# Minibinder mutations against a DinB family protein

The target is a DinB family protein from Actinomycetes.

Target sequence: MPLVEAELDRRHPDRPKFRPTTPDGFREAWDLNERLWEATVARARRLPPDRLHESVDGEWSFIQTLRHLAFATESESWVGRCILGDSSPWHPLSLPWDQMDPRPGVPHDRDARPSLDEALALRLEGMAMTRRMVGSLTDERLDSRTEPLMGPGWPDEGETFPVRECLLVVLNEEWWHRIFAERDLAALEERG

Starting binder sequence: MVEKVLKMIEILKKELSGMTPSQQKEFVKELIKNDEFLDMVAWAMIKGGPTFEFVRIVDKALS

Predicted structure:
């Protein structure tokens, strides 16, 4: 995939900022991520609330995207469970991907319709947790591995991961889901 | 996007079947310069599932 990665960096000149290599780089990337998402949320707030539950092109709604980011990235799977060692971090409103097999403790309530403020409350707490974690990040921690995961859930019990890779997955999820959300918001705005 | 990517998988399988590996690589190298095609690749990388076959086809051709 190196040729694809190079073309993605050409198409998205800010994308390399989301692939840092140092603790300060991760802190800067997280700060930028927070600012970009604040702008995307402000855009979403100008739409009628029911519009934020609508699918575009068969994709997750805006609200479902926020619920998924909480599950996959910030307070829960990659940060809470993997880096911080919480065996069962998942909030009932988090949303794993459609094809995940059911797992103990991992929610899968596709029909939940939290308000934007409810979904943001979950996100804000998770984003704040990640901000605190990268704020104390050292080279030693960044170059370390997680402890083996405890208890049933996702990722699987007994696995270990490089801490660096957990954080890169988080930033990659945050970047791309924001890009897709912006495309979807444009389409939703055109619906009137 | 799911439908668009699934259709592109079928199209690429047909187009590439008549090419040598070198021809496939050059063909796909030009496709990834197209922003819409590139966006489909990025989407499929994140989405996963049955649409991830698209990523595998592109990666194999460029390898």
């Amino acid at each position: 995939m190196p040729l694809v990665e190079a073309e993605l960096d050409r198409r998205h000149p800010d994308r390399p900022k989301f692939r840092p290599t140092t603790p300060d780089g991760f802190r800067e990337a997280w700060d930028l991520n927070e600012r970009l998402w604040e702008a995307t949320v402000a855009r979403a707030r100008r739409l009628p609330p029911d519009r934020l539950h609508e699918s575009v092109d068969g994709e997750w709604s805006f609200i479902q995207t926020l619920r998924h980011l909480a599950f996959a990235t910030e307070s829960e799977s990659w940060v809470g469970r993997c880096i911080l060692g919480d065996s069962s971090p998942w909030h009932p409103l988090s949303l794993p991907w459609d094809q995940m097999d059911p797992r103990p403790g991992v929610p899968h309530d596709r029909d939940a319709r939290p308000s934007l403020d409810e979904a943001l409350a979950l996100r804000l707490e998770g984003m704040a947790m990640t901000r605190r974690m990268v704020g104390s990040l050292t080279d030693e921690r960044l170059d370390s591995r997680t402890e083996p995961l405890m208890g049933p859930g996702w990722p699987d019990e007994g696995e270990t991961f490089p801490v660096r890779e957990c954080l890169l997955v988080v930033l990659n999820e945050e970047w791309w889901h924001r890009i897709f959300a912006e495309r979807d918001l444009a389409a939703l705005e055109e619906r009137g | 996007m799911v439908e668009k990517v699934l259709k592109m998988i079928e199209i690429l399988k047909k187009e590439l079947s008549g090419m040598t590996p070198s021809q496939q690589k050059e063909f796909v190298k030009e496709l990834i310069k197209n922003d819409e095609f590139l966006d489909m690749v990025a989407w499929a990388m994140i989405k996963g599932g049955p649409t991830f076959e698209f990523v595998r086809i592109v990666d194999k051709a460029l390898s």

All structures and outcomes here are computed predictions, untested by experiment.

## p.Ile46Ser and p.Asp59Leu

How do serine at binder position 46 and leucine at 59 compare with the starting baseline?

Prediction: Modelled binding is greatly reduced. In the baseline, Ile46 in helix 3 rests against target Trp176, His177 and Phe180, while Asp59 in helix 4 hydrogen-bonds to the backbone of target Met1. The candidate has no reliable pose. Losing either nonpolar packing or the hydrogen bond could be responsible.

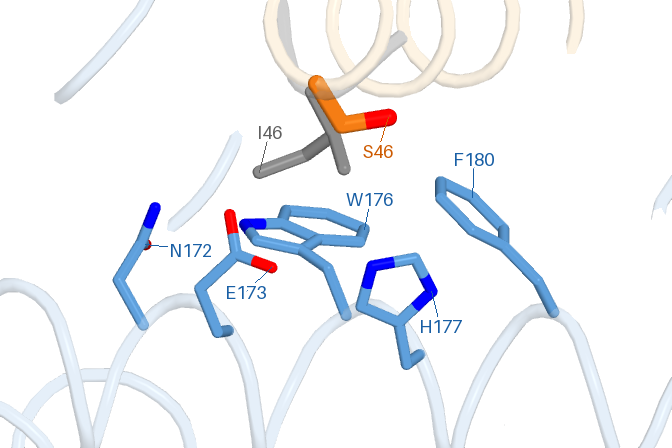
Overlaid on the baseline pose, p.Ile46Ser appears near target Trp176, His177 and Phe180 (old side chain gray, new orange, target blue). These views use one predicted model apiece and draw its polar contacts as dashes; the text follows the consensus of the predictions, so the two can differ.

## p.Lys33Arg and p.Leu38Gln

What happens with arginine at binder position 33 and glutamine at 38?

Prediction: Computed binding is sharply reduced, and the placement becomes uncertain. Lys33 in helix 2 only grazes target Glu7 and Arg10, whereas Leu38 in helix 3 nestles against target Glu7, Leu8 and Arg11. Polar glutamine may suit that site poorly, but neither mutation is isolated.

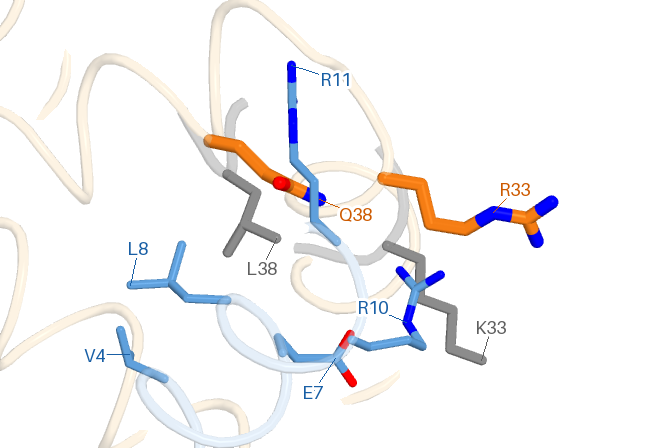
Mutations p.Lys33Arg and p.Leu38Gln are shown with target Glu7, Leu8, Arg10 and Arg11.

## p.Val2Arg

What does arginine do in place of Val2, in binder helix 1?

Prediction: Modelled binding is improved. Valine has no consistent target contact, while arginine just reaches target Glu59. Attraction between opposite charges may help, although no salt bridge is seen. This candidate becomes the baseline.

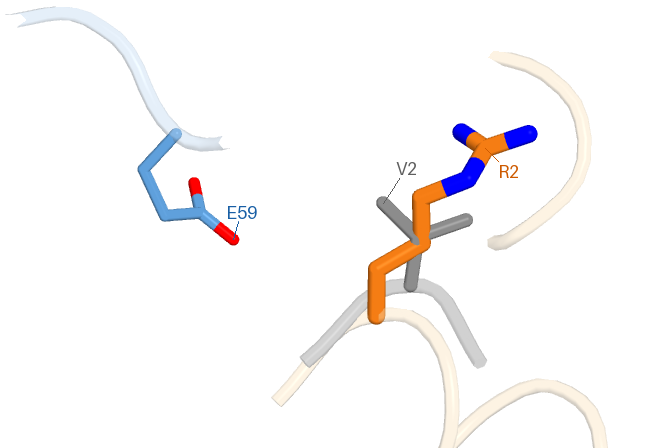
Mutation p.Val2Arg is shown with target Glu59.

## p.Ile32Tyr and p.Lys33Glu

How does binder helix 2 respond to tyrosine at 32 and glutamate at 33?

Prediction: Expected binding is greatly reduced. Baseline Ile32 fits against target Leu3, Val4 and Glu7, and Lys33 makes a backbone hydrogen bond to target Arg10. The candidate cannot be placed confidently. Tyrosine might crowd the target helix, but its effect is not separated from glutamate's.

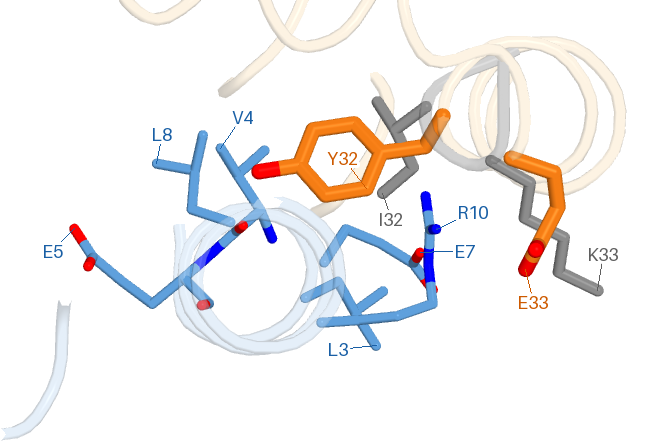
Mutations p.Ile32Tyr and p.Lys33Glu are overlaid on the baseline pose beside target Leu3, Val4, Glu7 and Arg10.

## p.Ile46Val

What follows from shortening binder Ile46 to valine?

Prediction: Computed binding is essentially unchanged. Valine keeps isoleucine's contacts with target Trp176, His177 and Phe180, suggesting that either branched, nonpolar side chain suits this aromatic patch. The baseline keeps isoleucine.

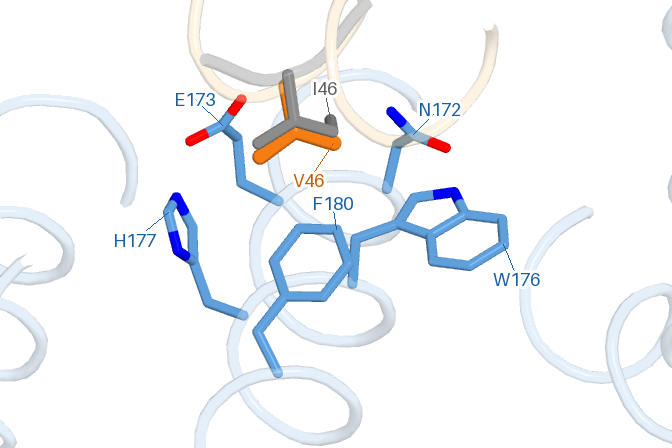
Target Trp176, His177 and Phe180 are drawn around p.Ile46Val.

## p.Asp35Gln

How does glutamine compare with Asp35 in binder helix 3?

Prediction: Modelled binding is strongly reduced, leaving no dependable pose. Aspartate forms salt bridges with target Arg10 and Arg11. Neutral glutamine cannot supply that charge pairing, which probably explains the loss.

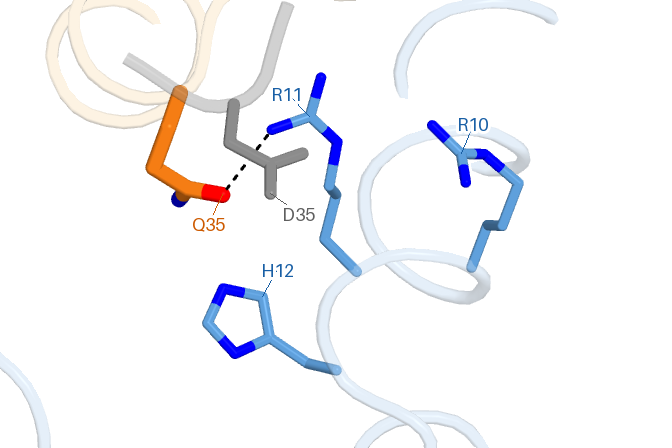
Mutation p.Asp35Gln appears with target Arg10, Arg11 and His12.

## p.Lys33Gln

What if binder Lys33 becomes glutamine?

Prediction: Expected binding is reduced. The backbone hydrogen bond to target Arg10 gives way to glancing contact with target Glu7 and Arg10. Since glutamine has the same backbone atoms, the effect may come from a local shift in position.

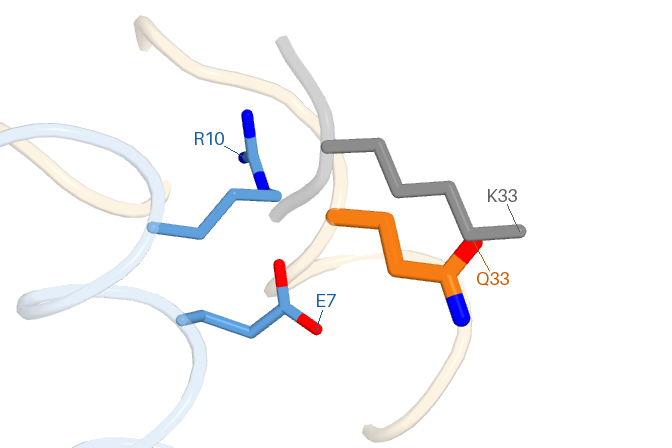
Target Glu7 and Arg10 are drawn beside p.Lys33Gln.

## p.Ala42Val

What is the effect of enlarging Ala42, in binder helix 3, to valine?

Prediction: The mutation reduces computed binding. Alanine sits against target Trp176, and valine touches target Leu8 as well. However, binder Asp35 loses both salt bridges and Lys33 its backbone hydrogen bond. The added bulk may push the binder out of alignment with the target's arginines.

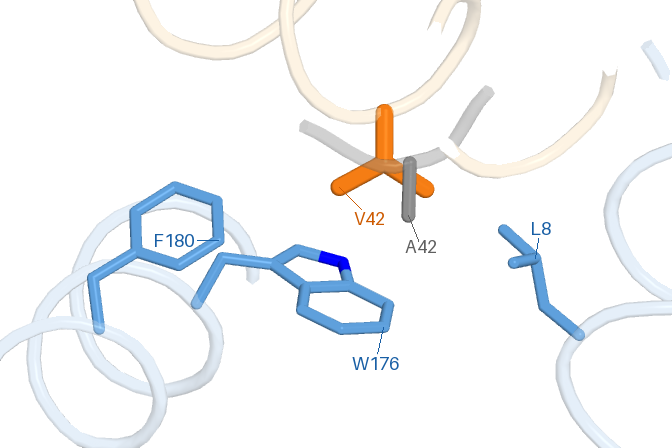
Mutation p.Ala42Val is shown with target Leu8, Trp176 and Phe180.

## p.Lys29Tyr and p.Leu38Thr

How does the binder fare with tyrosine at 29 and threonine at 38?

Prediction: Modelled binding is greatly reduced, with no trustworthy placement. In the baseline, Lys29 in helix 2 leans on target Leu3, and Leu38 on target Glu7, Leu8 and Arg11. Threonine, like glutamine earlier, may be too polar to replace leucine, but both come with a second mutation.

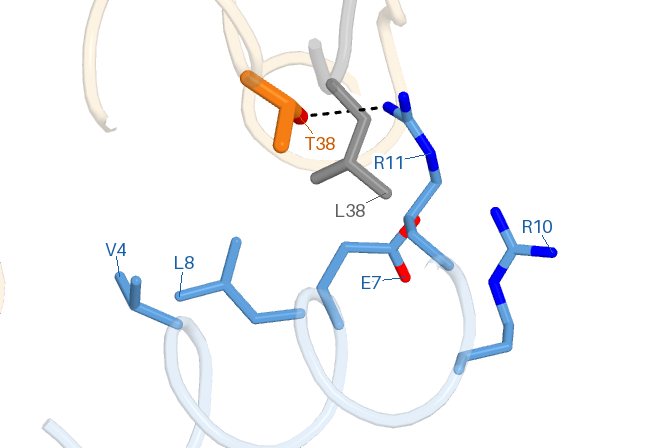
Mutation p.Leu38Thr appears with target Glu7, Leu8 and Arg11.

## p.Asp35Trp

What happens when tryptophan replaces binder Asp35?

Prediction: Expected binding is reduced. Tryptophan still lies against target Arg11, but both salt bridges disappear, as does binder Lys33's backbone hydrogen bond. Binder Val55 gains contact with target Met1. Losing the charge again seems costly, though the ring's packing may soften the loss relative to glutamine.

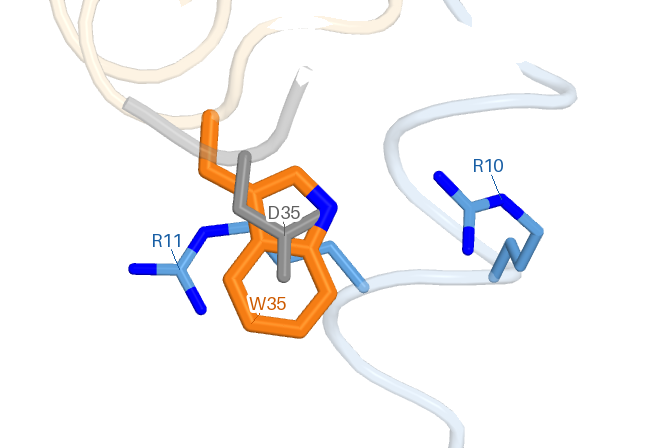
Target Arg10 and Arg11 are drawn beside p.Asp35Trp.

## p.Val58Glu

What does glutamate do in place of Val58, in binder helix 4?

Prediction: Computed binding is sharply reduced, and no reliable pose emerges. Valine only brushes target Val4, so lost contact hardly explains the drop. A charge may be poorly tolerated in these nonpolar surroundings.

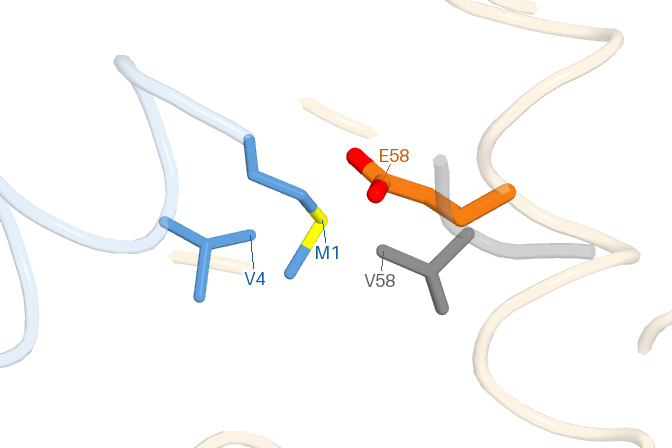
Mutation p.Val58Glu is overlaid on the baseline pose near target Met1 and Val4.

## p.Ala42Val and p.Asp59Asn

What results from pairing valine at binder position 42 with asparagine at 59?

Prediction: The pair greatly reduces modelled binding. Baseline Ala42 touches target Trp176 and Asp59 hydrogen-bonds to target Met1's backbone, whereas the candidate's placement is uncertain. Valine alone costs less, suggesting that removing aspartate's charge adds a penalty in this combination.

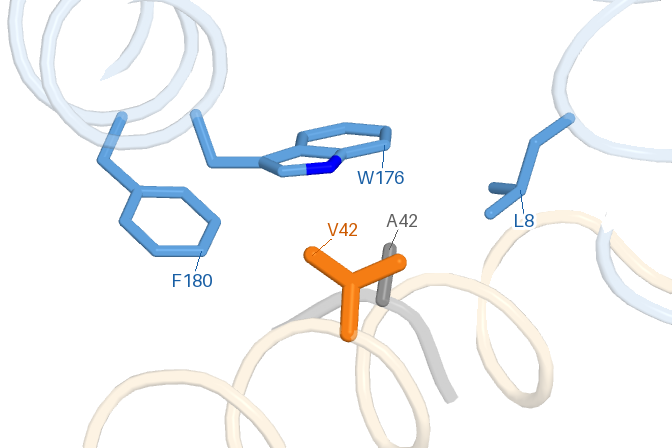
Target Leu8, Trp176 and Phe180 are drawn around p.Ala42Val.

## p.Lys33Glu

What does reversing the charge at binder position 33 do by itself?

Prediction: Expected binding is strongly reduced, without a dependable pose. Glutamate might be repelled by target Glu7, despite the nearby Arg10 that shares the baseline's backbone hydrogen bond. This mutation could account for the earlier paired result, leaving p.Ile32Tyr's effect unknown.

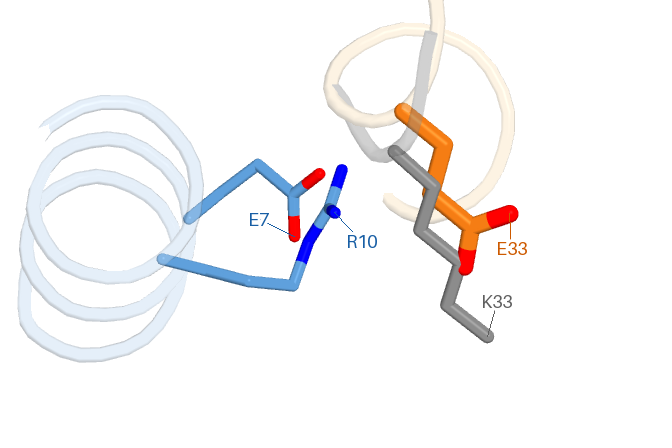
Mutation p.Lys33Glu appears with target Glu7 and Arg10.

## p.Lys33Tyr

How does aromatic tyrosine fare at the same binder position?

Prediction: Computed binding is greatly reduced, and the binder cannot be placed reliably. Lysine's backbone bond to target Arg10 does not explain this side-chain preference. The glutamine, glutamate and tyrosine results together suggest that a flexible, positive side chain suits the vicinity of target Glu7.

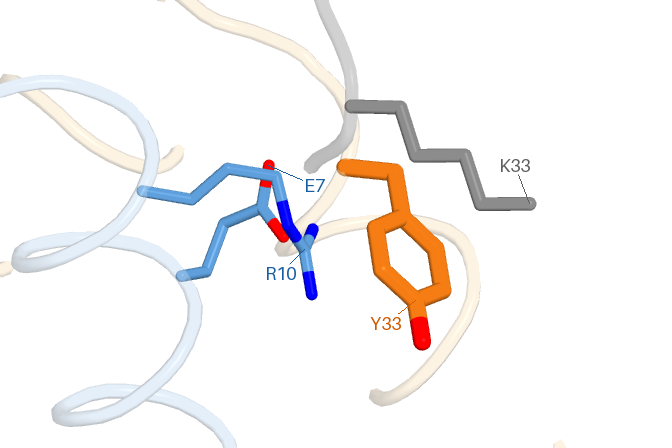
Mutation p.Lys33Tyr is shown with target Glu7 and Arg10.

## p.Met1Lys and p.Lys29Val

What if the binder begins with lysine and carries valine at 29?

Prediction: Modelled binding is sharply reduced, with no convincing pose. In the baseline, binder Met1 sits in a loop and skims target Asp57, Glu59 and Arg183, while Lys29 meets target Leu3. Valine may lack lysine's reach, but either mutation could be responsible.

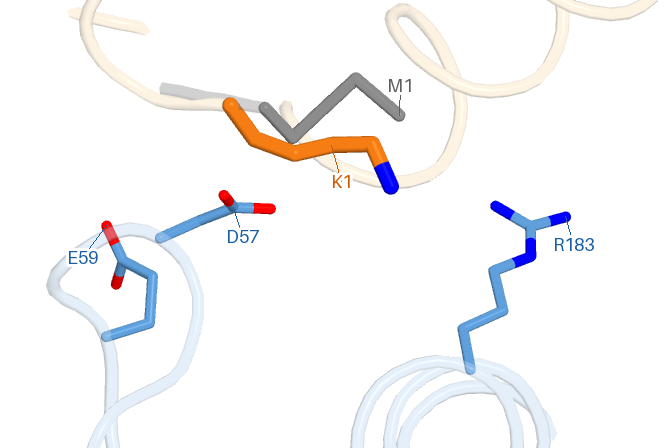
Target Asp57, Glu59 and Arg183 are drawn near p.Met1Lys.

## p.Trp43His

How does histidine compare with Trp43 in binder helix 3?

Prediction: Expected binding is greatly improved. Tryptophan hydrogen-bonds to target Glu59 and presses against it and Phe180, while histidine touches both only lightly. These thinner contacts do not explain the gain, though a smaller ring might let neighboring residues settle better. This candidate becomes the baseline, retaining p.Val2Arg.

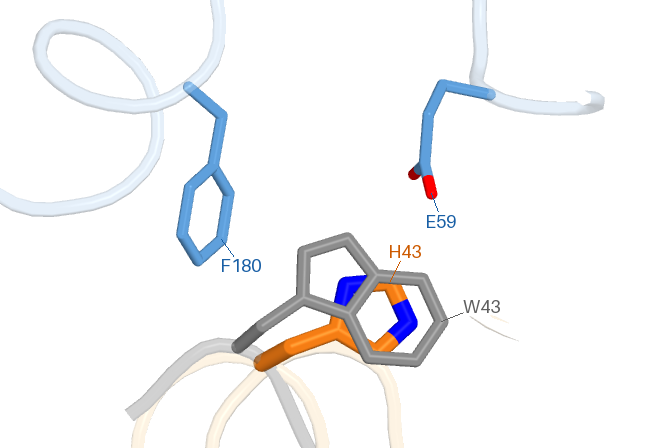
Mutation p.Trp43His appears with target Glu59 and Phe180.

## p.Met45Arg and p.Ile46Val

What do arginine at 45 and valine at 46 do together in binder helix 3?

Prediction: The pair improves computed binding. Position 45 trades packing against target Met1 for a salt bridge with target Glu5, despite approaching the like-charged target Arg15. Val46 preserves the aromatic contacts. Target Met1 gains contact with binder Leu62 but loses its hydrogen bond to binder Asp59. Valine's earlier neutral result hints that the salt bridge helps, although arginine is never tested alone. Both mutations are kept.

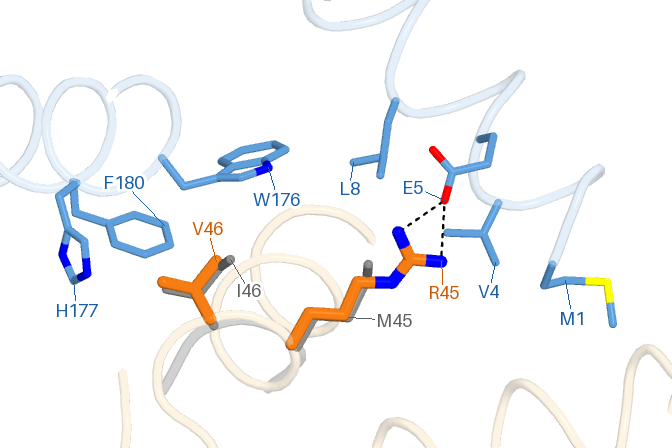
Mutations p.Met45Arg and p.Ile46Val are shown with target Met1, Glu5, Trp176, His177 and Phe180.

## p.Val2Arg, p.Trp43His, p.Met45Arg and p.Ile46Val together

The best design carries these four mutations. Its predicted binding is greatly improved over the start, and its interface is modelled with confidence.

Final binder sequence: MREKVLKMIEILKKELSGMTPSQQKEFVKELIKNDEFLDMVAHARVKGGPTFEFVRIVDKALS

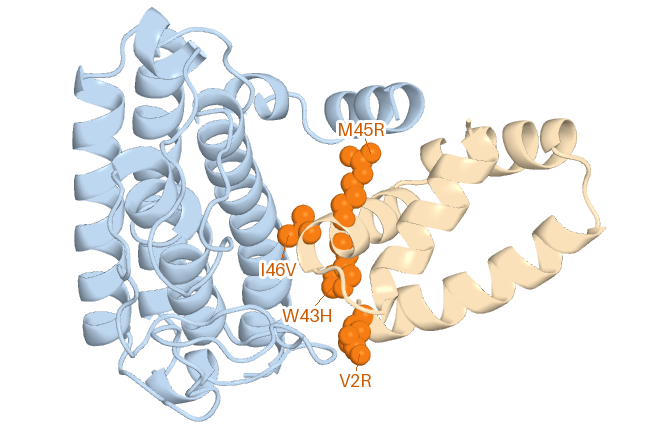
The final complex shows the target in pale blue, the binder in pale orange and the mutated side chains as orange spheres.

## What this target wants from a binder

The predictions favor nonpolar packing bordered by complementary charges. Binder Ile32, Leu38 and Leu62, helped by Lys29, cover the target's N-terminal stretch around Leu3, Val4 and Leu8. The target's aromatic patch around Trp176 favors small alanine at binder position 42 and isoleucine or valine at 46. At 43, histidine is preferred to tryptophan.

Acidic binder Asp35 pairs with target Arg10 and Arg11, and Asp39 with Arg11. Basic binder residues face the target's acids: Arg45 pairs with Glu5, while Lys47 pairs with Glu59, which Arg2 also approaches when introduced. Lysine is favored at binder position 33 over every replacement tested alone.

The models argue against removing the binder's charge at 33 or 35, adding bulk at 42 or placing glutamate at 58. Polar replacements at 38 and 46 also look unfavorable, although that evidence comes only from paired mutations.